The target is an AbiEi family antitoxin domain-containing protein from a type IV toxin-antitoxin system in Campylobacterales. The site is a mostly helical surface near the C-terminal end of the sequence shown, where aromatic and aliphatic side chains lie among lysines.

Target sequence: MDTLDIKNAIKLNFFTVDMLKNILSKEYNQPIQKINYMVKNGDLISLKRGIYVFSEKYRTSPLNYISIANILHKPSYVSFEYALSYHGLIPERVYTITSATSKKSIEYSTSIGNFSYQKVPAKAYSLGINWKYSELDGGYFIATPEKALCDKIYTDKRAKNLKEPEVLEYLEEDLRIDYQDLLKLDSKLFWYIAMGYGSKVLLCVSSILKRIQNNSK

Starting design, a 93-residue minibinder: DDIEDEVFDVLYQVSQQLFDNRDDFPEKVVKKVIKMLRKLGKKLMKAGGNDEEVKELAKEHFEEIIDFIKENLDPSNKVVKKIIKLMEEIVNQ

Predicted starting complex, target first:
């Protein structure tokens, strides 16, 4: 069974060791040795023990970096700069796949990209997370625009002592979020997340978002 | 929608006053008020802008929060007076 035969059986661009073992055990007595050989030959890329992607020449679609980030370190959801860029709130192209976790902070440098995980309060963890689905990647998690902004502000040292007169300048100049995009945020959801984090700065931001949205009506 | 916006405006202001001044109050009391405010906010988001439901929820929960604050905090304190007054503006509609 060659690499293309295995790819056709799996039909996914990334997968766990268990998925490989289920296919390989039909032909091989020791599937792990075959997997190690495929990694050595460059047919598979190991992202972490037990998690693999096919090398680029075997892929039928682009990698879903959000889905990969979700499985490299659990529990997690993509947030911060990467999620803000994904939603079009910031102009920068973000190359590191940035995630929030309720567990320890960690980083993975891999041949397909860099993945970072920052700890956020567990008590508000599940708020403002979108579940998305694709047939090729299954279910995966990314923060809403509001949650991604909350996570960014909560962990941003520049925002630690932010006061009401400074909020718009910080959002527009430091984070580079367009004023019109601030008007589209769900300020009630933002407030709800902010209360869950128990952050004075986030509550201050939520009040400013509500104020500018009311003034624009 | 106008009543929902008014109620959330009170929620924003009460929460900001509470967090700005939380070192002046017992931590357990502050945490309980925060929980009560979040409970109302969650219910309001589920109500979907139904004006009568929003009014009833706000009146019920703000009355409970006011009672809790009066029982556990100094009623002569300026922040306490402001927080109660803000919520009473909704309750007394």
């Amino acid at each position: 069974m060659d690499t293309l035969d295995i790819k056709n059986a799996i039909k996914l661009n990334f997968f766990t060791v268990d998925m490989l073992k289920n296919i390989l055990s039909k032909e091989y007595n020791q599937p792990i040795q075959k997997i190690n050989y495929m990694v050595k030959n460059g047919d598979l890329i190991s992202l972490k023990r037990g998690i693999y992607v096919f090398s680029e020449k075997y892929r039928t679609s682009p990698l879903n970096y959000i889905s990969i980030a979700n499985i490299l370190h659990k529990p997690s959801y993509v947030s911060f700069e990467y999620a803000l860029s994904y939603h079009g709130l910031i102009p920068e192209r973000v190359y590191t796949i940035t995630s929030a976790t309720s567990k320890k902070s960690i980083e993975y440098s891999t041949s397909i990209g860099n993945f970072s995980y920052q700890k956020v309060p567990a008590k508000a963890y599940s708020l403002g997370i979108n579940w998305k689905y694709s047939e090729l990647d299954g279910g995966y998690f990314i923060a809403t625009p509001e949650k991604a902004l909350c996570d960014k502000i909560y962990t941003d040292k520049r925002a630690k002592n932010l006061k009401e007169p400074e909020v718009l300048e910080y959002l527009e100049e430091d984070l580079r979020i367009d004023y019109q995009d601030l008007l589209k945020l769900d300020s009630k959801l933002f407030w709800y997340i902010a209360m869950g984090y128990g952050s004075k700065v986030l509550l201050c931001v939520s009040s400013i978002l509500k104020r500018i949205q009311n003034n624009s009506k | 929608d106008d009543i929902e916006d008014e109620v959330f405006d009170v929620l924003y202001q009460v929460s900001q006053q509470l967090f700005d001044n939380r070192d002046d109050f017992p931590e357990k009391v502050v945490k309980k008020v925060i929980k009560m405010l979040r409970k109302l906010g969650k219910k309001l988001m589920k109500a979907g802008g139904n004006d009568e439901e929003v009014k009833e929820l706000a009146k019920e929960h703000f009355e409970e929060i006011i009672d809790f604050i009066k029982e556990n905090l100094d009623p002569s304190n300026k922040v306490v007076k402001k927080i109660i007054k803000l919520m009473e503006e909704i309750v007394n509609q």

The binder's first two helices cover the target's W191, Y192, M195 and L203, with target lysines K188, K200, K210 and K217 nearby. Every structure and effect here is computed, and none has experimental confirmation. Each mutant carries replacements in the binder and is compared with the running best, initially the starting design.

Binder K42, in helix 2, rests against target Y192. Does K42D hurt or help binding?

Prediction: it hurts. D42 still touches Y192, and new contacts appear between binder D5 and target K210 and between binder R38 and target K123, so the contacts do not explain the loss. Perhaps a short, charged aspartate suits the aromatic ring less well than lysine's long carbon chain. The starting design stays.

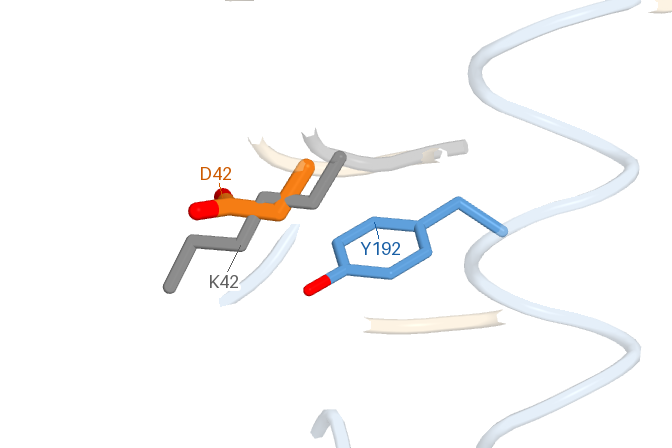
K42D beside target Y192, with the old side chain in gray, the new one in orange and target residues in blue. Only one of the repeated predictions is pictured each time, with dashes for its possible hydrogen bonds; only those that persist from model to model count as bonds in the text.

Binder Q16, in helix 1, only grazes target S207. What's the verdict on Q16S?

Prediction: neutral, with binding about unchanged. Serine makes no consistent contact with the target, which suggests that the glutamine contributes little. The replacement is not kept.

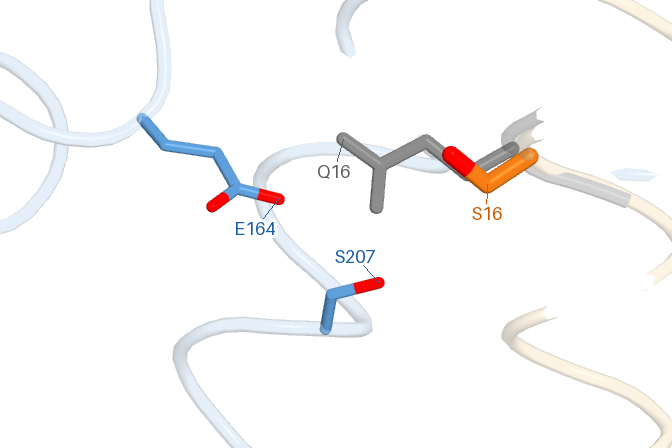
Q16S with target E164 and S207.

In binder helix 1, L11 leans on target W191, while F19 lies against target M195, G198 and L203. What does L11V/F19Y mean for engagement?

Prediction: probably weaker engagement. V11 still reaches W191, and Y19 trades M195 for K200. Binder D5 switches its salt bridge from K188 to K210, binder Y12 loses S207, and binder Q16 gains a hydrogen bond to the backbone of C204. Valine's shorter reach or tyrosine's polar hydroxyl could be responsible, but the pair cannot be separated. Neither is kept.

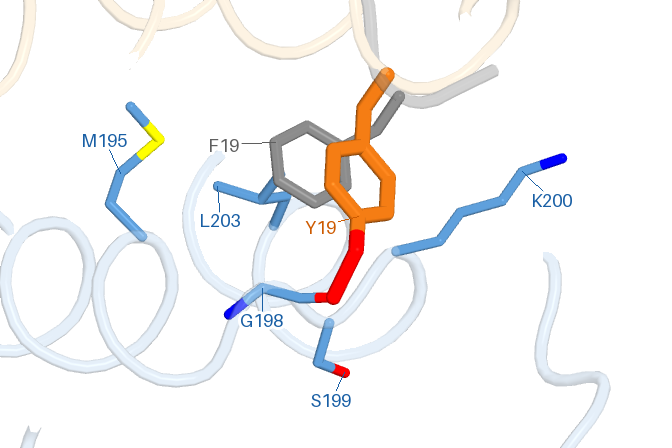
F19Y with target M195, G198, S199, K200 and L203.

Binder G41, in helix 2, sits just within reach of target W191. Is G41T a stronger binder, a weaker binder or no change?

Prediction: a much weaker binder, and it is set aside. The mutant cannot be placed reliably on the target, so there are no new contacts to read. Glycine may leave room for the tryptophan that a branched threonine would crowd.

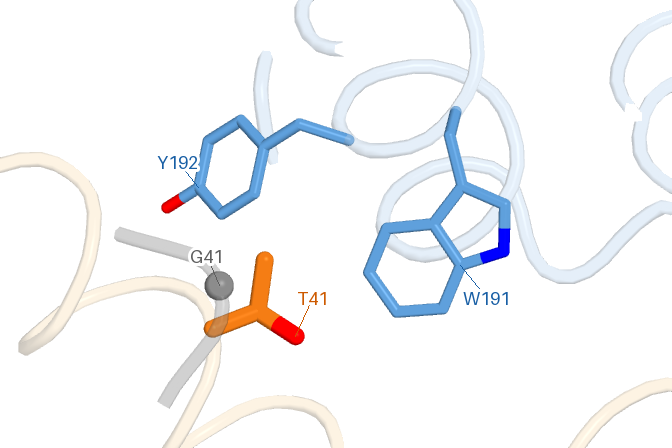
G41T with target W191 and Y192.

In binder helix 1, F8 lies against target K188 and W191, and D20 forms a salt bridge with target K200. Does F8Y/D20E hurt or help?

Prediction: it hurts, and no dependable binding arrangement emerges. Both replacements look conservative, yet an added hydroxyl or a longer acid could disturb a close fit. Which matters here is unknown, and the starting design remains the running best.

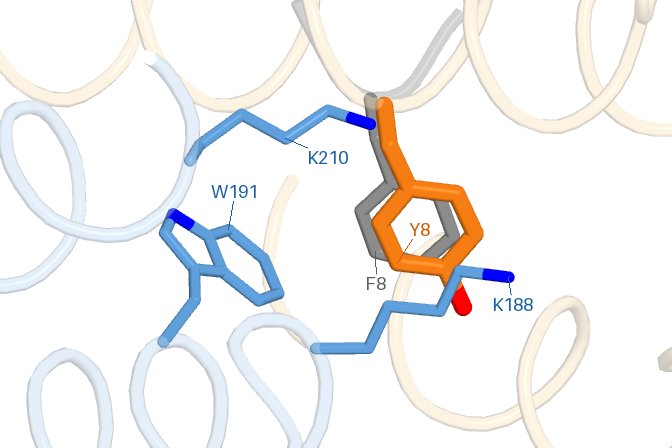
F8Y with target K188, W191 and K210.

Binder Y12, in helix 1, hydrogen-bonds to target S187, including its backbone, and nestles among W191, S206, S207 and K210. Its neighbour Q13 has no lasting target contact. What's the verdict on Y12F/Q13E?

Prediction: favourable, as binding improves. F12 gives up the hydrogen bonds but keeps the ring's other contacts, and E13 stays clear of the target. The hydroxyl may not repay the cost of shedding water, or the added negative charge may suit the lysine-rich surface from a distance. Neither replacement can claim the credit alone, and both enter the running best.

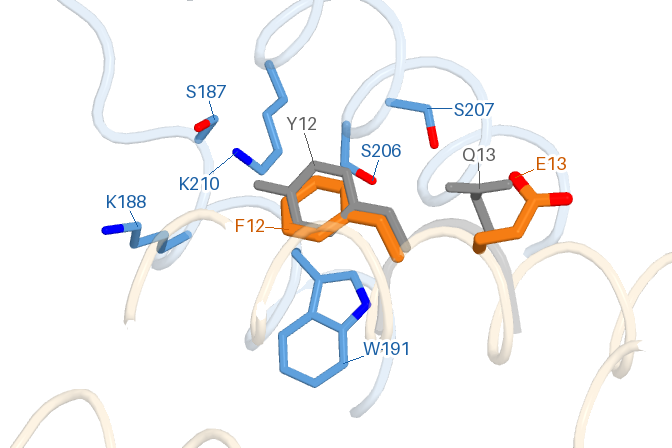
Y12F/Q13E with target S187, K188, W191, S206, S207 and K210.

Binder F8 still contacts target K188 and W191. Binder S15, further along helix 1, hydrogen-bonds to W191 and touches M195 and L203. How does F8Y/S15T affect engagement?

Prediction: probably weaker engagement. Y8 exchanges W191 for K210, while T15 touches W191, M195 and L203 without the hydrogen bond. The salt bridge from binder D5 to K188 disappears, as does the contact of binder I34 with M195, although binder Q16 and M45 gain contacts. Extra bulk at either position may unsettle the fit around the tryptophan. The pair is discarded.

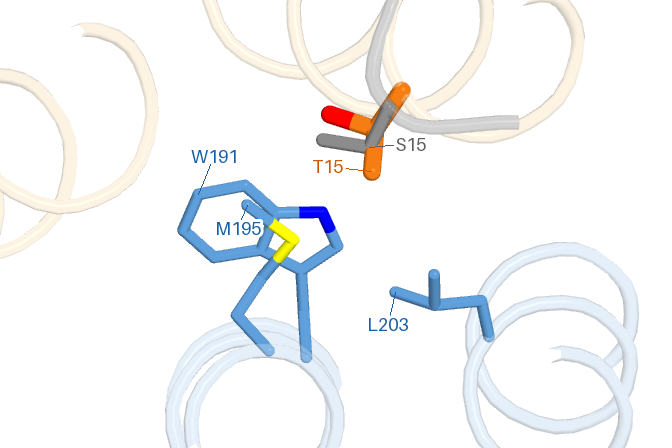
S15T with target W191, M195 and L203.

In helix 1 of the running best, D9 touches target K210 and forms a salt bridge with it, and F12 sits among target W191, S206, S207 and K210. Where does D9N/F12Y belong: stronger, weaker or no change?

Prediction: a much weaker binder. It is modelled in a different position, with Y12 against target N70, K74 and F141, and N9 brushing target K74. Tyrosine occupies the original site in the starting design, so losing the charge at position 9 is a plausible cause, though it is not isolated. The running best stands.

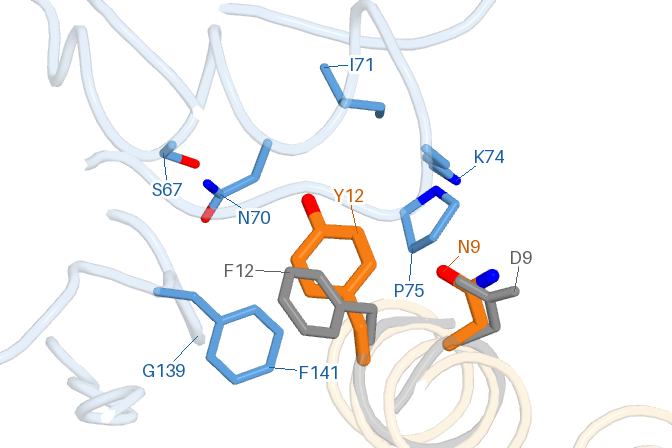
D9N/F12Y, with the previous binder overlaid on the mutant's pose, beside target S67, N70, I71, K74, P75, G139 and F141.

Binder D20 pairs with target K200, and binder R38, in helix 2, lies across target M195 and G196. Does D20Y/R38V hurt or help?

Prediction: it hurts greatly, leaving no trustworthy placement of the binder. Tyrosine cannot form aspartate's salt bridge, and valine is short and a poor helix former, so either could contribute. Neither is carried forward.

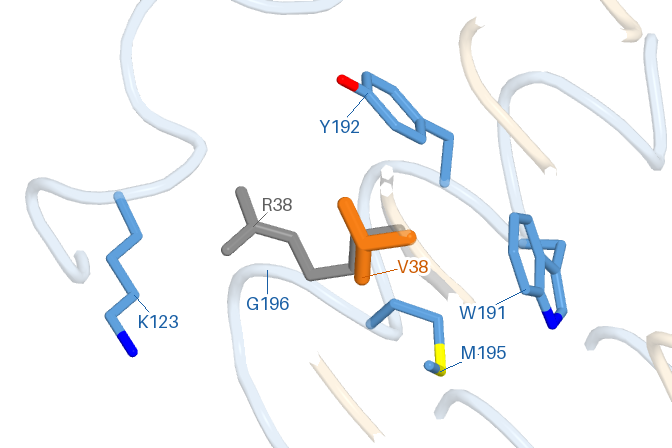
R38V with target K123, W191, Y192, M195 and G196.

Binder S15 hydrogen-bonds to target W191 and touches M195 and L203. What's the verdict on S15T by itself?

Prediction: strongly unfavourable, with much weaker binding. T15 keeps M195 and L203 but loses the hydrogen bond, and binder I34 and L37 both lose M195. Added contacts from binder Q16 and D20 do not compensate. Threonine's extra methyl probably crowds a tight spot, disturbing how helix 2 meets the target as well. Serine stays.

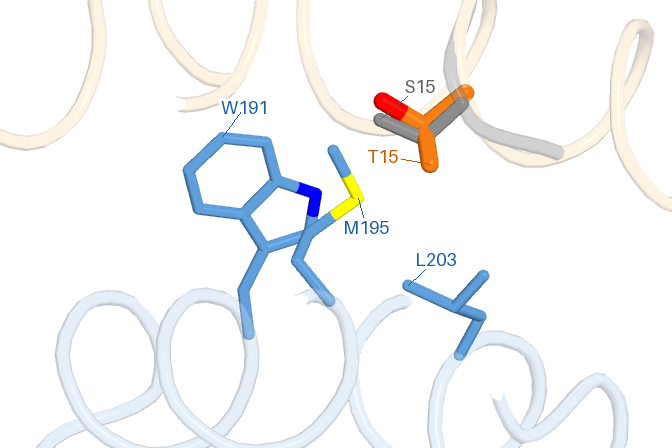
S15T with target W191, M195 and L203.

Binder R38 spans target M195 and G196. What is the consequence of R38I for engagement?

Prediction: probably stronger engagement. I38 keeps M195 and picks up Y192 in place of G196. The gain comes even though binder F8 loses W191 and binder I34 loses M195. A nonpolar side chain likely suits this tyrosine and methionine patch better than arginine, and removing a positive charge may also help near the target's lysines. R38I joins Y12F/Q13E in the running best.

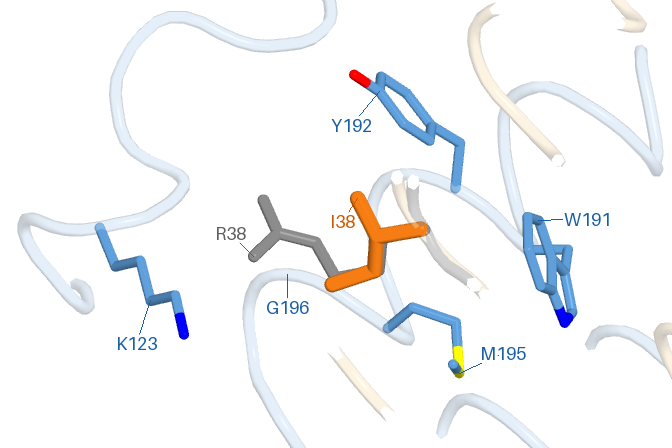
R38I with target K123, W191, Y192, M195 and G196.

Binder D20 still forms its salt bridge with target K200. Is D20S stronger, weaker or no change?

Prediction: a much weaker binder, so aspartate stays. S20 has no persistent target contact, and binder I38 loses Y192 while binder M45 gains L189. This single replacement shows that position 20 matters in the prediction, plausibly because its negative charge complements the nearby lysine.

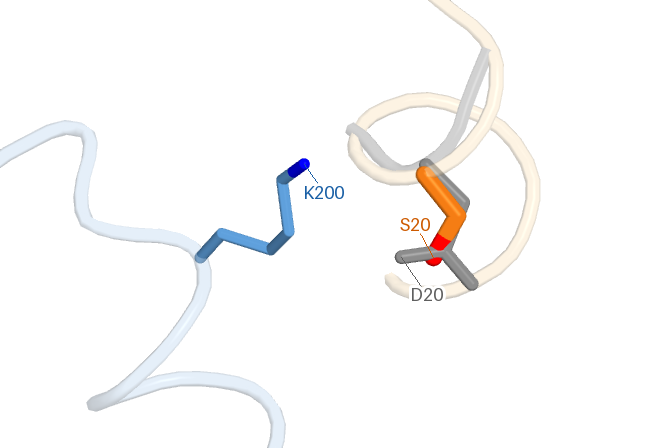
D20S with target K200.

With I38 in place, binder F8 touches only target K188, and binder S15 retains its hydrogen bond to W191 and its contacts with M195 and L203. Does F8Y/S15T hurt or help in this setting?

Prediction: it hurts greatly and is not kept. Y8 stays against K188, and T15 keeps the hydrogen bond while also pressing on W191. Binder I38 loses Y192, and binder M45 gains L189. A missing hydrogen bond therefore cannot explain every threonine result, and crowding is the more consistent inference. The effect of F8Y alone remains unknown.

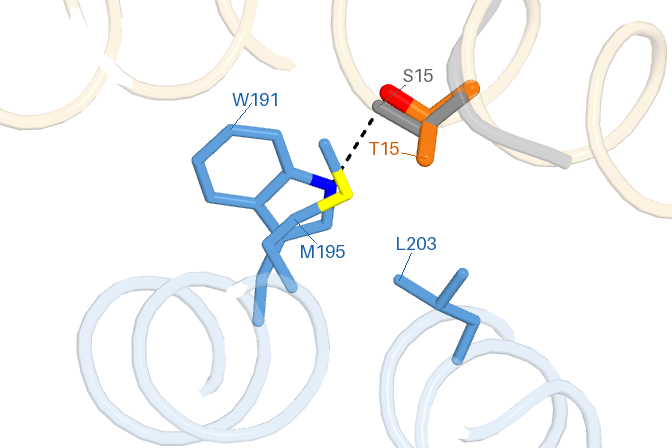
S15T in the binder carrying I38, with target W191, M195 and L203.

Binder F19 covers target M195, G198 and L203, and binder I38 meets target Y192 and M195. What's the verdict on F19M/I38M?

Prediction: favourable, with improved binding. M19 keeps G198 and L203 but lets go of M195, while M38 reaches Y192, M195 and G196 together. Binder F8 regains W191 and binder I34 regains M195. The salt bridge from binder D20 to K200 disappears, so that particular pairing is not indispensable. Flexible methionines may adapt better to this surface, though their separate contributions are unknown. Both enter the running best.

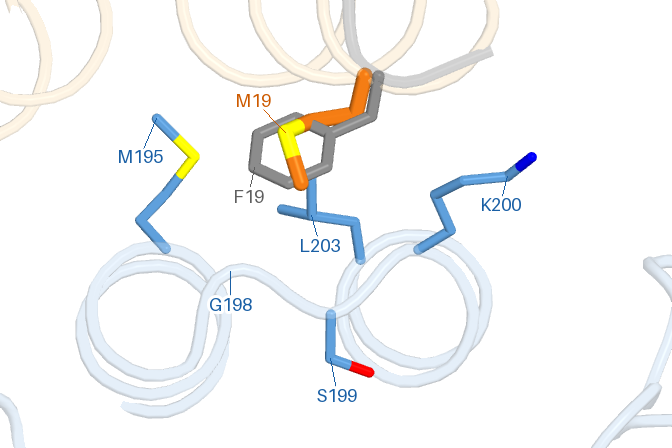
F19M with target M195, G198, S199, K200 and L203.

Binder L37, in helix 2, rests on target M195. What does L37D do to engagement?

Prediction: probably weaker engagement. D37 only skims W191 and M195. The likely cost is exchanging a hydrophobic contact for a charge with no partner among these side chains. Leucine is retained.

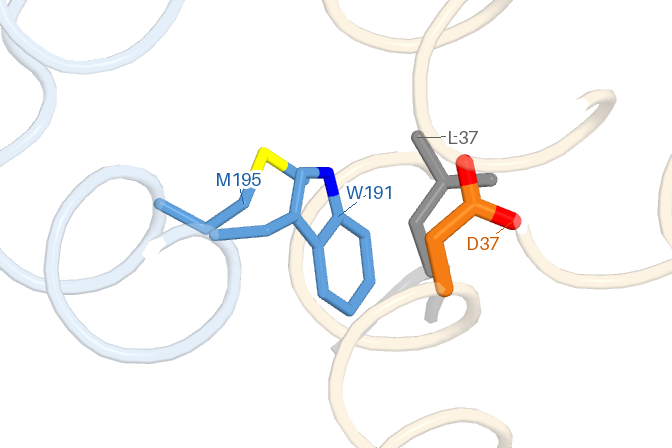
L37D with target W191 and M195.

Binder D5, near the start of helix 1, forms salt bridges with target K188 and K217. Which bin takes D5L: stronger, weaker or no change?

Prediction: a much weaker binder. L5 makes only glancing contact with target N214, and binder F8 loses W191. Leucine cannot pair with the lysines, which probably loosens this end of the helix. The replacement is dropped.

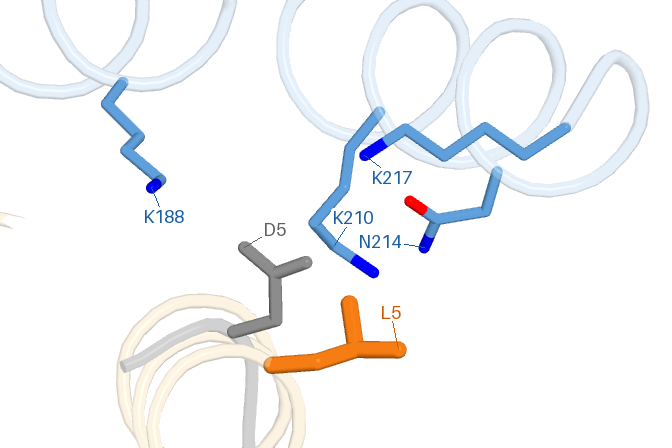
D5L with target K188, K210, N214 and K217.

The best design overall is the mutant produced by F19M/I38M, which differs from the start by Y12F/Q13E/F19M/R38M. It is predicted to bind far better than the starting design, with a confidently modelled interface.

Final sequence: DDIEDEVFDVLFEVSQQLMDNRDDFPEKVVKKVIKMLMKLGKKLMKAGGNDEEVKELAKEHFEEIIDFIKENLDPSNKVVKKIIKLMEEIVNQ

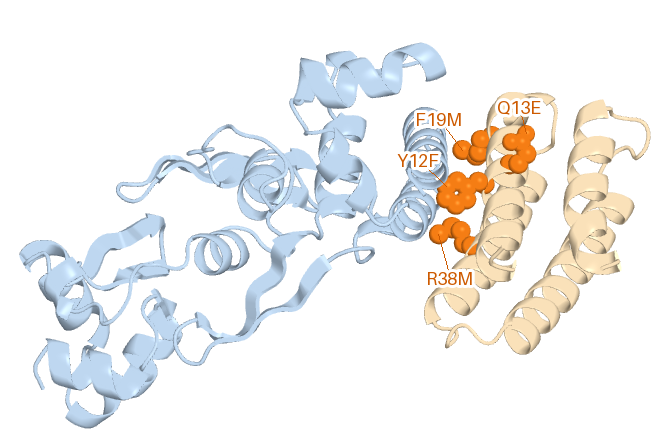
The whole final complex, with the target in pale blue, the binder in pale orange and side chains that differ from the start as orange spheres.

For this target, the predictions favour a largely nonpolar centre bordered by acids. Binder F8, L11 and F12 surround target W191, while binder I34, L37 and M38 cover M195, and binder K42 and M45 lie along Y192. Position 38 does better with isoleucine than with arginine. The methionines at 19 and 38 are supported as a pair, as are F12 and E13. Close to W191, the predictions favour small residues: serine at binder position 15 and glycine at 41.

At the border, binder E4, D5 and D9 pair with target K188, K210 and K217. Aspartate at binder position 20 is also worth keeping, although its salt bridge is absent from the final model. The predictions argue against removing the acids at 5 or 20, placing threonine at 15 or 41, and introducing aspartate at 37 or 42.